A nanobody against a fungal profilin: side-chain swaps at a mixed helix and strand surface

The target was profilin, a small actin-binding protein, from Sordariales. The site considered here poses a mixed chemical problem. One part is a helix carrying charged and polar side chains (E14, K15, D19, N22 and K23) around a single greasy residue, L18. Beside it run strand residues that are mostly hydrophobic (A32, I33, I34 and Y35), and a loop containing P26, M27, S28, T29 and V31 completes the surface. A binder must therefore cover greasy patches without burying unpaired charge. The effects described below, like the structures, are computed, not measured: they are likely, but remain unverified.

The target sequence was: MAYAKSFSARYADEKTILDQLNKIFPMSTGVAIIYQRGRFICSTPRELTREESSAIKAAIKANHYDDDGL

The binder was a nanobody of 123 residues, numbered sequentially along the chain, which contacts its target mainly through three variable loops (CDR1, CDR2 and CDR3). The model gave no reliable placement for the starting design, so its contacts could not be described. It served as the first parent.

The starting sequence was: QVQLVESGGGLVQAGGSLRLSCAASGRTSSIRRMGWFRQAPGKERESVAAISWSDGSTHYADSVKGRFTISRDNSKNTVYLQMNSLKPEDTAVYYCAAWARDPDRGVLEYNYWGQGTQVTVSS

Co-folded model of the target and the binder:
């Protein structure tokens, strides 16, 4: 069974999200990212926890760092 | 454009040990994860162990925890599977696999595979 969770594509690229999914699902295959309507949709073998979703959002923010620390 | 070569398979009595090796060559800088899989006759291929390149963390199937250890040689692109306390149900072809990140694909997929090495555990 596959589960879906989406993230805004505004400040993200696929490799940042994919690297995070590799940490969360270190033995799984077939975990995928699809771009749709301005969002990345992640297909996963189980539902992401709140903590896991927050870690992905934090990694996206860290890769899109600017001078004012946003 | 990664090549994987396994070695170390063979015949061993139950309770014995074997050490599998997998040497990676080619464009190894793209490797993000390596793992071991196995396939017994009439069964689906299953993941056994994985090691992450980013932090060296290791992960195991429940059926092998405490008995198998995956490790890597950081100065070489070689991964090992130490298999202890072997049981007849561990009999399978064991495959080394690597996930090397491809910028054109958003899929966690082992995209390079070794030829497989037979492990046979007799009772």
């Amino acid at each position: 069974m596959a589960y879906a969770k989406s993230f805004s594509a505004r400040y993200a690229d696929e490799k940042t999200i994919l690297d995070q999914l590799n940490k969360i699902f270190p033995m799984s295959t077939g975990v995928a990212i699809i771009y749709q309507r301005g969002r990345f949709i992640c297909s996963t073998p189980r539902e992401l926890t709140r903590e896991e979703s927050s870690a992905i959002k934090a990694a996206i923010k860290a890769n899109h760092y600017d001078d004012d620390g946003l | 454009q990664v090549q994987l070569v396994e070695s170390g398979g063979g015949l061993v009595q139950a309770g014995g040990s074997l050490r599998l090796s997998c040497a990676a060559s080619g464009r190894t800088s793209s490797i993000r994860r390596m793992g071991w899989f196995r396939q017994a006759p009439g069964k689906e291929r299953e993941s056994v162990a994985a090691i992450s390149w980013s932090d060296g963390s290791t992960h195991y199937a429940d059926s092998v925890k405490g008995r198998f250890t995956i490790s890597r040689d950081n100065s070489k692109n070689t991964v090992y599977l130490q298999m202890n306390s072997l049981k007849p149900e561990d009999t399978a072809v064991y495959y080394c696999a690597a996930w090397a990140r491809d910028p054109d694909r958003g899929v966690l997929e082992y995209n390079y595979w070794g030829q497989g090495t037979q492990v046979t555990v007799s009772s």

The first design carried H59L, in CDR2. Binding strength for the H59L variant seemed lower than for the parent, which was kept. The swap replaced a polar aromatic ring with a purely greasy side chain. Neither version was placed reliably, so the contacts do not explain the loss.

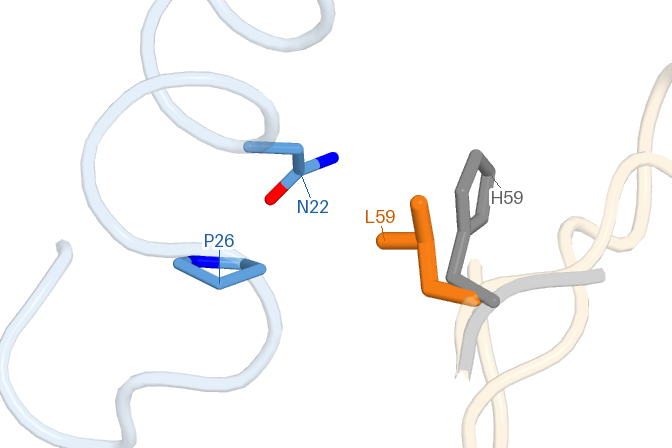
Close-up of H59L near target residues N22 and P26, with the old side chain in gray, the new one in orange and the target in blue. In every panel, a dashed line is a polar contact in that particular model; the text counts only contacts that most of the models share.

The next design carried L108P, in CDR3. Per the model, L108P probably lowered affinity for the target, and the parent stayed as it was. Proline restricts the backbone and cannot offer a backbone NH for hydrogen bonding, which may have disturbed the loop. Without a dependable pose, this remained a guess.

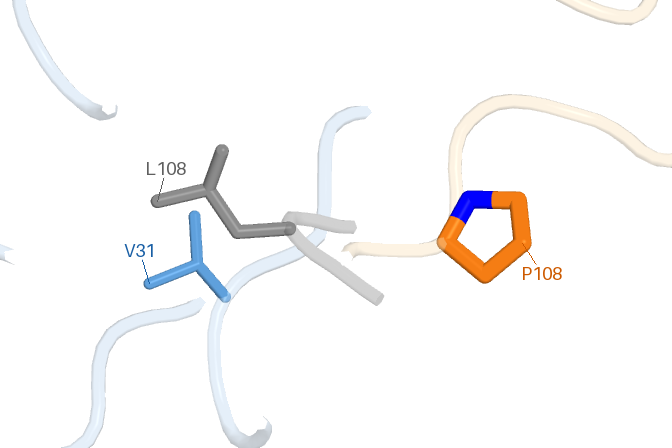
Close-up of L108P, with target residue V31 drawn.

Y110F, also in CDR3, removed only the hydroxyl group of a tyrosine and kept its ring. The design carrying it was predicted to match the parent in binding the target, and it was not carried forward. The hydroxyl perhaps mattered little here, although no contacts were available to test that reading.

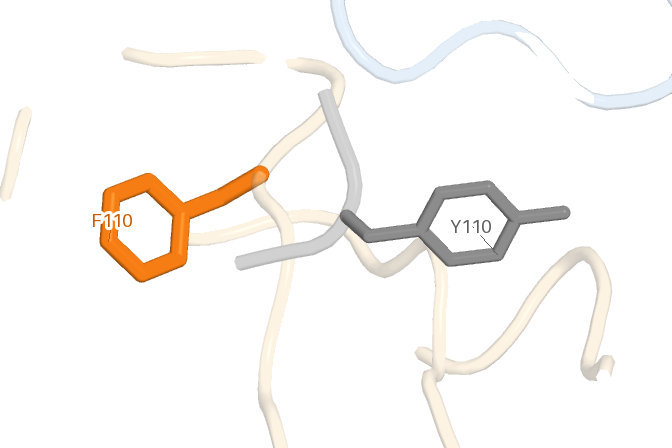
Close-up of Y110F, with no target residue close enough to be drawn.

W99F/Y110K changed two CDR3 positions at once, trading one aromatic ring for a smaller one and the other for a flexible, positively charged chain. Binding strength for the W99F/Y110K variant seemed lower than for the parent, which was retained. The pair was not separated, and neither side chain had a trustworthy pose, so the loss could not be assigned to either swap.

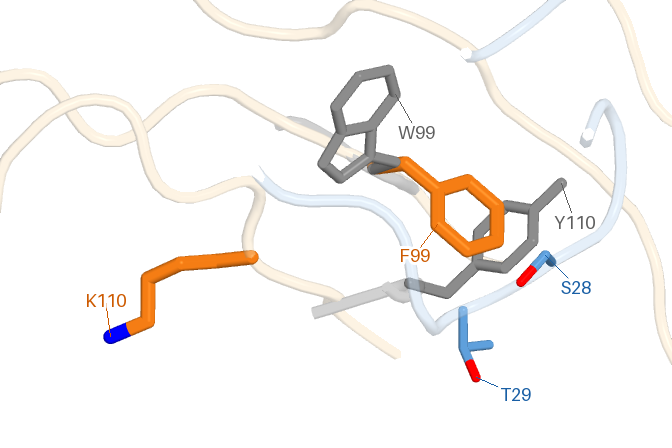
Close-up of W99F/Y110K, with target residues S28 and T29 drawn.

The following design carried A50L, in CDR2. Per the model, A50L probably lowered affinity for the target, and the parent was unchanged. Leucine is much bulkier than alanine, and the added size may have been hard to accommodate. The contacts were too uncertain to confirm this.

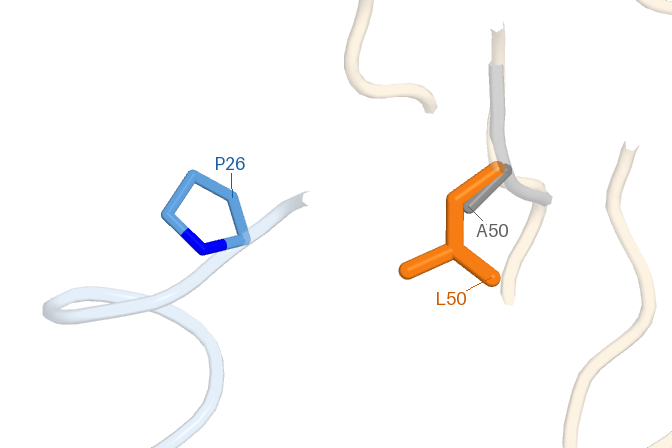
Close-up of A50L, with target residue P26 drawn.

W99I replaced the CDR3 tryptophan with a smaller, branched aliphatic side chain. The design carrying it was predicted to underperform the parent in binding the target, and it was set aside. Isoleucine keeps the greasy character but gives up the broad aromatic surface, a possible reason for the loss. No reliable contacts existed for either residue.

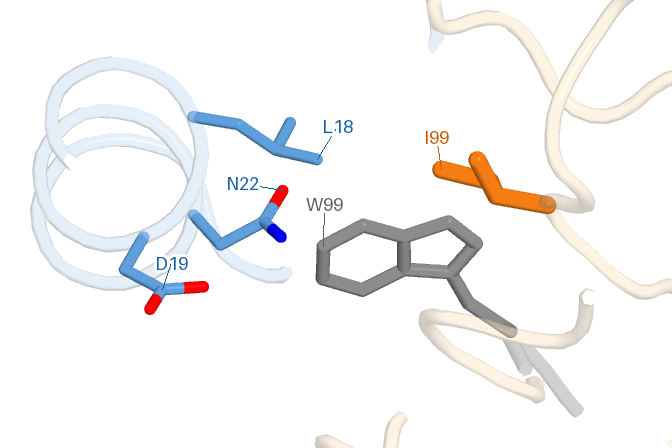
Close-up of W99I, with target residues L18, D19 and N22 drawn.

R32Y/S54P combined a swap in CDR1 with one in CDR2. Binding strength for the R32Y/S54P variant seemed level with that of the parent, which was kept. Together the swaps removed a positive charge, added an aromatic ring and introduced a rigid proline. Either both were tolerated or their effects cancelled; the unplaced contacts could not distinguish the two.

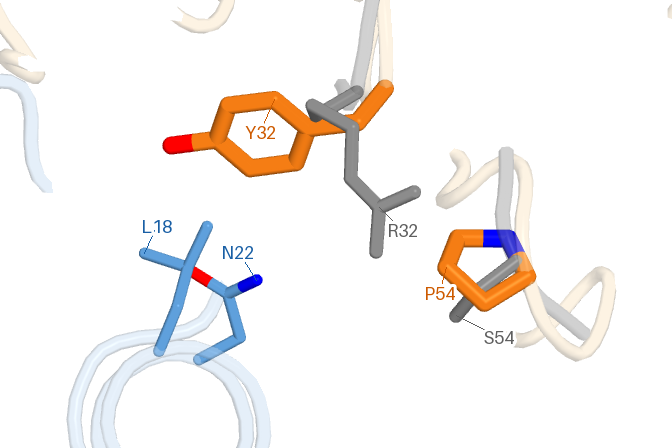
Close-up of R32Y/S54P, with target residues L18 and N22 drawn.

The next design carried G106S, in CDR3. Per the model, G106S probably did not alter affinity for the target, so the parent was not replaced. In the variant, S106 hydrogen-bonded to target E14, lay against E14 and I33, and paired backbone to backbone with I33. Since G106 had no dependable pose in the parent, it was unclear whether any of these contacts was new.

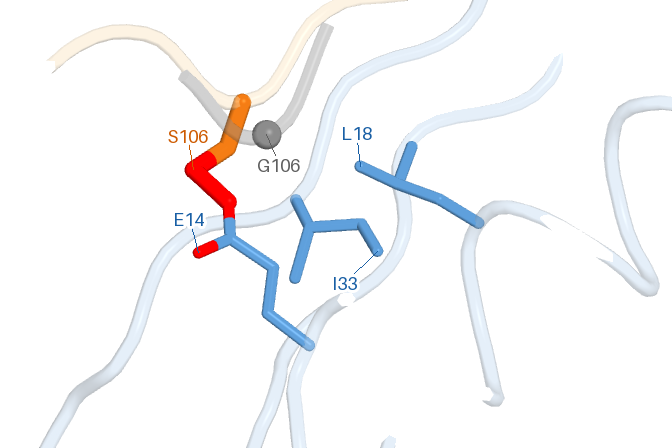
Close-up of G106S, with target residues E14, L18 and I33 drawn.

R105T, beside that glycine in CDR3, exchanged a long, positively charged side chain for a short, uncharged one. The design carrying it was predicted to outperform the parent in binding the target, and it became the new parent. T105 made only slight contact with target I34. The gain may therefore have come less from what threonine added than from removing a charge near a hydrophobic strand, though the old arginine's surroundings were not known.

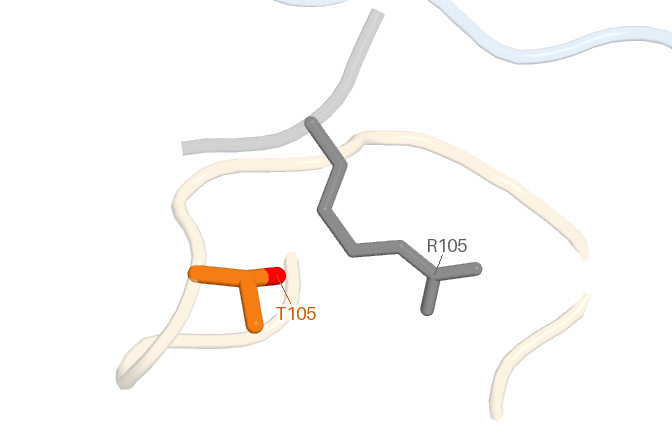
Close-up of R105T, with no target residue close enough to be drawn.

R33Y/W99L, built on that parent, paired a CDR1 swap with a CDR3 swap. Binding strength for the R33Y/W99L variant seemed far higher than for the parent, and both swaps were carried forward. R33 had hydrogen-bonded to target N22 and to the backbone of P26, while also resting against P26. Y33 instead lay against L18 and N22 and hydrogen-bonded to D19. W99 had covered L18, V31 and I33 and bonded to the backbone of V31, whereas L99 touched only L18. Elsewhere, binder L108 gained contact with E14. One plausible reason is that tyrosine offers both a greasy ring and a polar group to this mixed helix face, but the pair was never split, so neither swap can be credited alone.

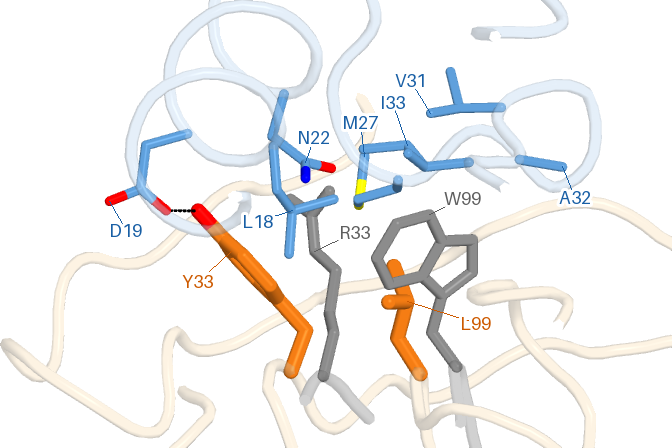
Close-up of R33Y/W99L, with target residues L18, D19, N22, M27, V31, A32 and I33 drawn.

Y33M then replaced the new CDR1 tyrosine with a flexible, greasy side chain. Per the model, Y33M probably did not alter affinity for the target, and the parent kept its tyrosine. M33 still lay against target N22 but lost the contact with L18 and the hydrogen bond to D19. That bond was thus probably not essential, and an uncharged side chain of good size may have been enough.

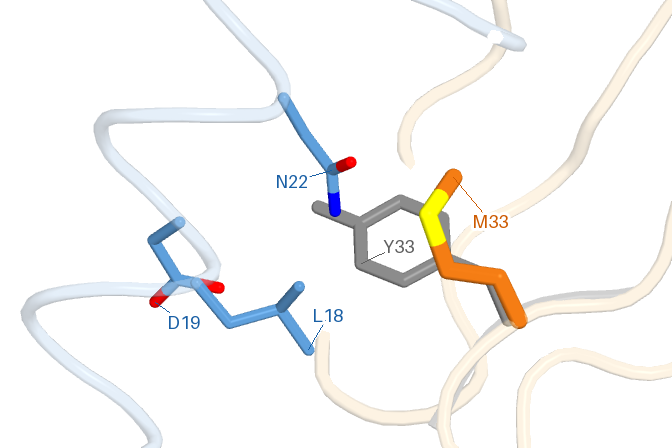
Close-up of Y33M, with target residues L18, D19 and N22 drawn.

Y33D/Y110I changed the same CDR1 tyrosine to an acid and the CDR3 tyrosine to an aliphatic residue. The design carrying both was predicted to fall far short of the parent in binding the target, and it was dropped. In the parent, Y33 engaged L18, N22 and D19, while Y110 rested against S28 and T29. Neither replacement could be placed reliably. An aspartate near target D19 would be expected to repel it, but the loss belonged to the pair and could not be divided.

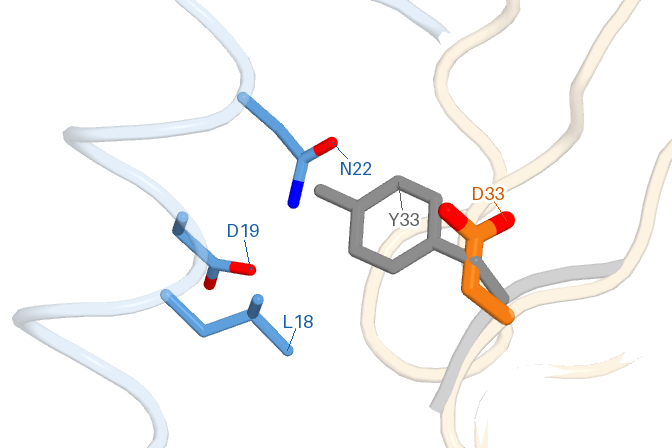
Close-up of Y33D from the Y33D/Y110I design, with target residues L18, D19 and N22 drawn.

E109M, in CDR3, exchanged a negatively charged side chain for a greasy one. Binding strength for the E109M variant seemed higher than for the parent, and it became the new parent. Both E109 and M109 lay against target A32, so the partner stayed the same while the chemistry changed. An uncharged side chain probably suits that small hydrophobic residue better. Y110 also gained contact with M27, while binder D55 came close to target D19, a pairing of like charges that would not be expected to help.

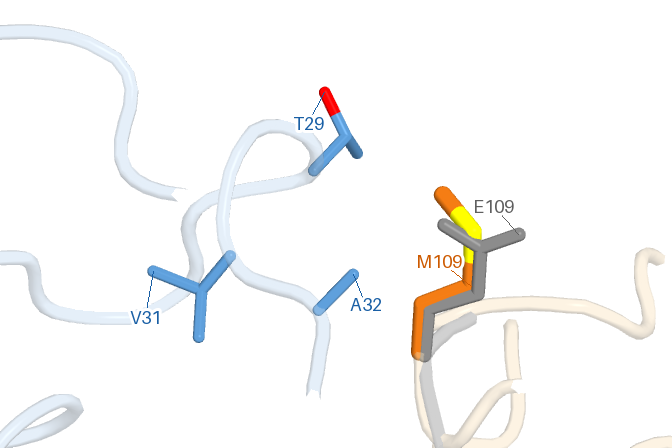
Close-up of E109M, with target residues T29, V31 and A32 drawn.

G106L returned to the CDR3 glycine and added a large aliphatic side chain. Per the model, G106L probably lowered affinity for the target, so the glycine was kept. G106 had made only slight contact with I33 and I34, whereas L106 settled firmly against I34. In exchange, H59 lost its contact with P26. The added bulk may have shifted the fit elsewhere, outweighing the local gain.

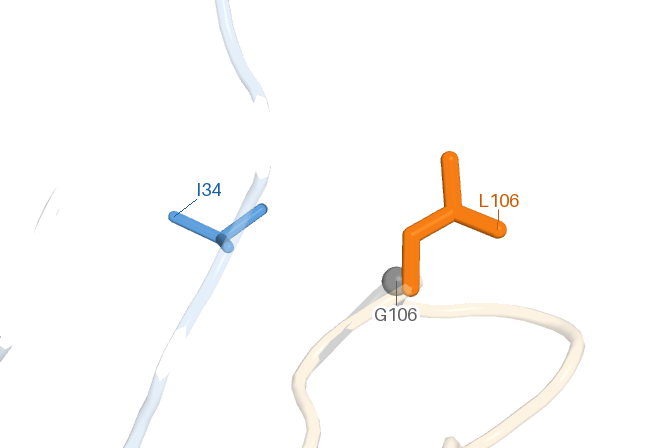
Close-up of G106L, with target residue I34 drawn.

G106A/Y110R made a small change at that glycine and a drastic one at the nearby tyrosine. The design carrying both was predicted to underperform the parent by a wide margin, and it was not adopted. Y110 had covered M27, S28 and T29; in the variant, neither new residue was placed with any certainty. Losing the aromatic ring for a charged chain may have been costly, but this design alone could not separate the two swaps.

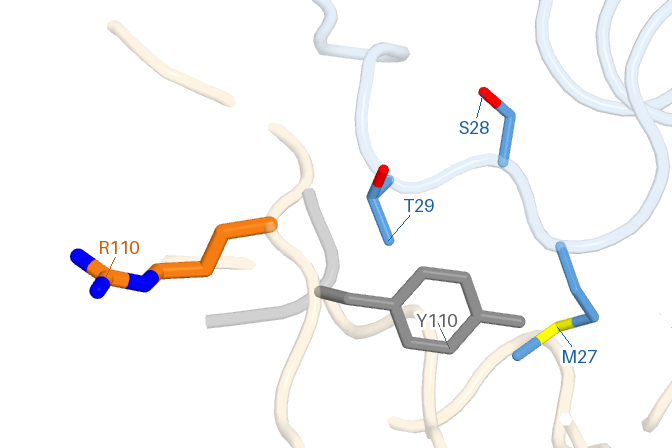
Close-up of Y110R from the G106A/Y110R design, with target residues M27, S28 and T29 drawn.

Y110Q tested the tyrosine position by itself, with a polar, uncharged side chain. Binding strength for the Y110Q variant seemed far lower than for the parent, which stayed in place. The contacts of Y110 with M27, S28 and T29 were again replaced by an unreliable pose. Because glutamine carries no charge, the loss of the aromatic ring is the likelier cause.

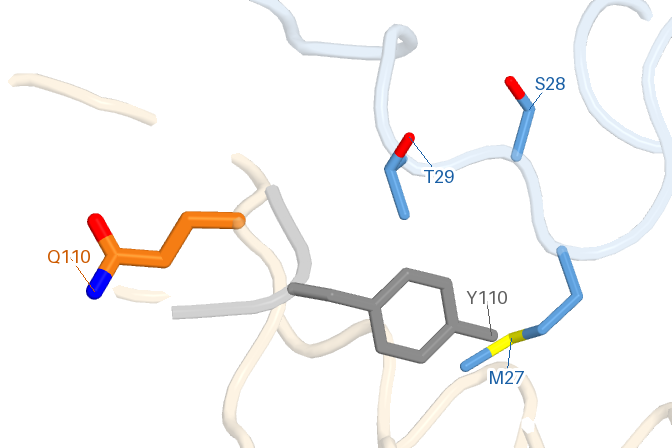
Close-up of Y110Q, with target residues M27, S28 and T29 drawn.

R32S, in CDR1, shortened an arginine to a small polar residue. Per the model, R32S probably did not alter affinity for the target, and the parent retained its arginine. R32 had lain against target L18, while S32 only grazed it. That contact apparently contributed little.

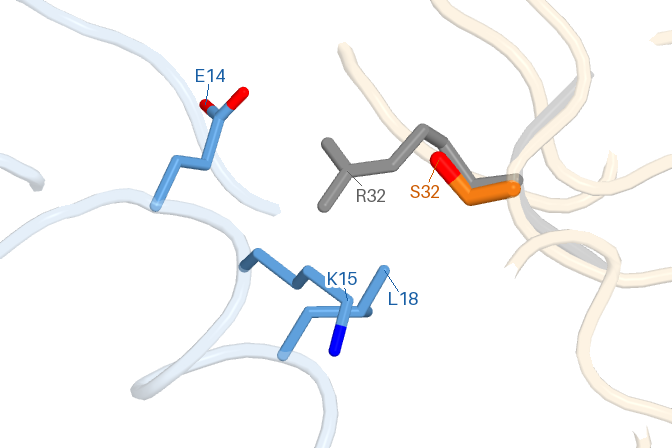
Close-up of R32S, with target residues E14, K15 and L18 drawn.

A50M placed a long, greasy side chain at the CDR2 alanine. The design carrying it was predicted to bind far more weakly than the parent, and it was rejected. A50 had touched M27; M50 touched both N22 and M27, and D55 no longer sat close to D19. These contacts alone do not explain the loss, though excess bulk is a possible cause.

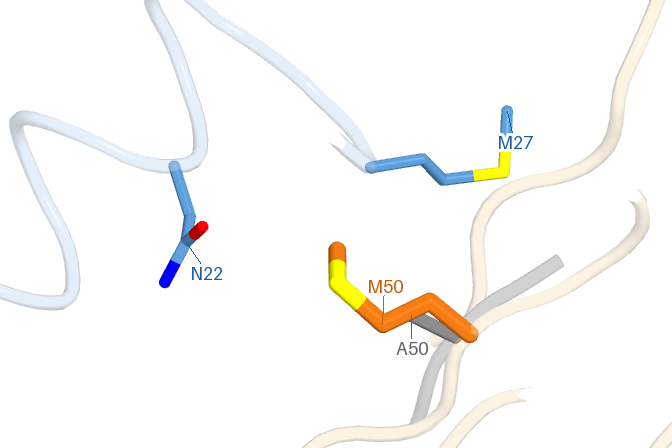
Close-up of A50M, with target residues N22 and M27 drawn.

The best design overall was therefore the parent carrying R33Y, W99L, R105T and E109M, predicted to bind far more strongly than the starting nanobody and placed with confidence.

The final sequence was: QVQLVESGGGLVQAGGSLRLSCAASGRTSSIRYMGWFRQAPGKERESVAAISWSDGSTHYADSVKGRFTISRDNSKNTVYLQMNSLKPEDTAVYYCAALARDPDTGVLMYNYWGQGTQVTVSS

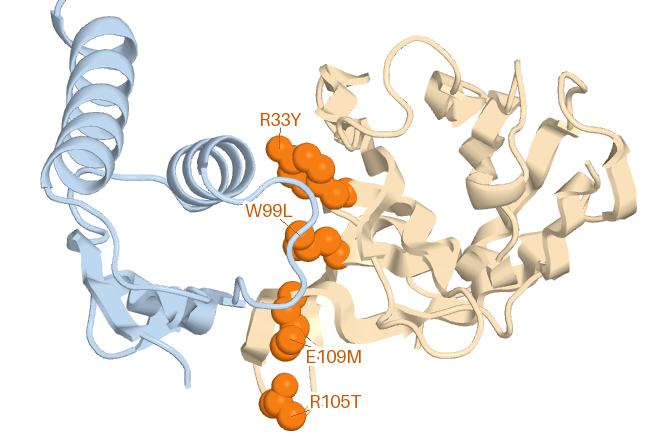
The whole final complex, with the target in pale blue, the binder in pale orange and the side chains that differ from the start as orange spheres.

Taken together, the predictions favored a binder that meets this target with uncharged, well-fitted side chains. Y110 was the clearest anchor. Its ring covered the M27, S28 and T29 loop, and glutamine alone cost a great deal, while lysine, isoleucine and arginine appeared only in paired designs that also lost. Phenylalanine was level in the starting design, which suggests that the ring matters more than the hydroxyl.

Against the helix, position 33 favored a sizeable uncharged side chain, tyrosine or methionine, near L18 and N22; aspartate there is best avoided, though it was tried only alongside Y110I. Leucine at 99 touched L18 and belonged to the strongest gain, but its own share is unknown. R101 formed a salt bridge with E14 that was never tested.

Along the strand, the predictions favored methionine over glutamate at 109, against A32, and threonine over arginine at 105, near I34. L108, which met E14 and I33 and paired with I33 through the backbone, should not become proline. Position 50 called for a small residue, since leucine and methionine both lost, and position 106 tolerated serine but not leucine. H59, near P26 and M27, was better left as histidine than made leucine, whereas position 32 appeared permissive. The main things to avoid were extra bulk at tight positions, charge facing the hydrophobic strand and further acids near D19.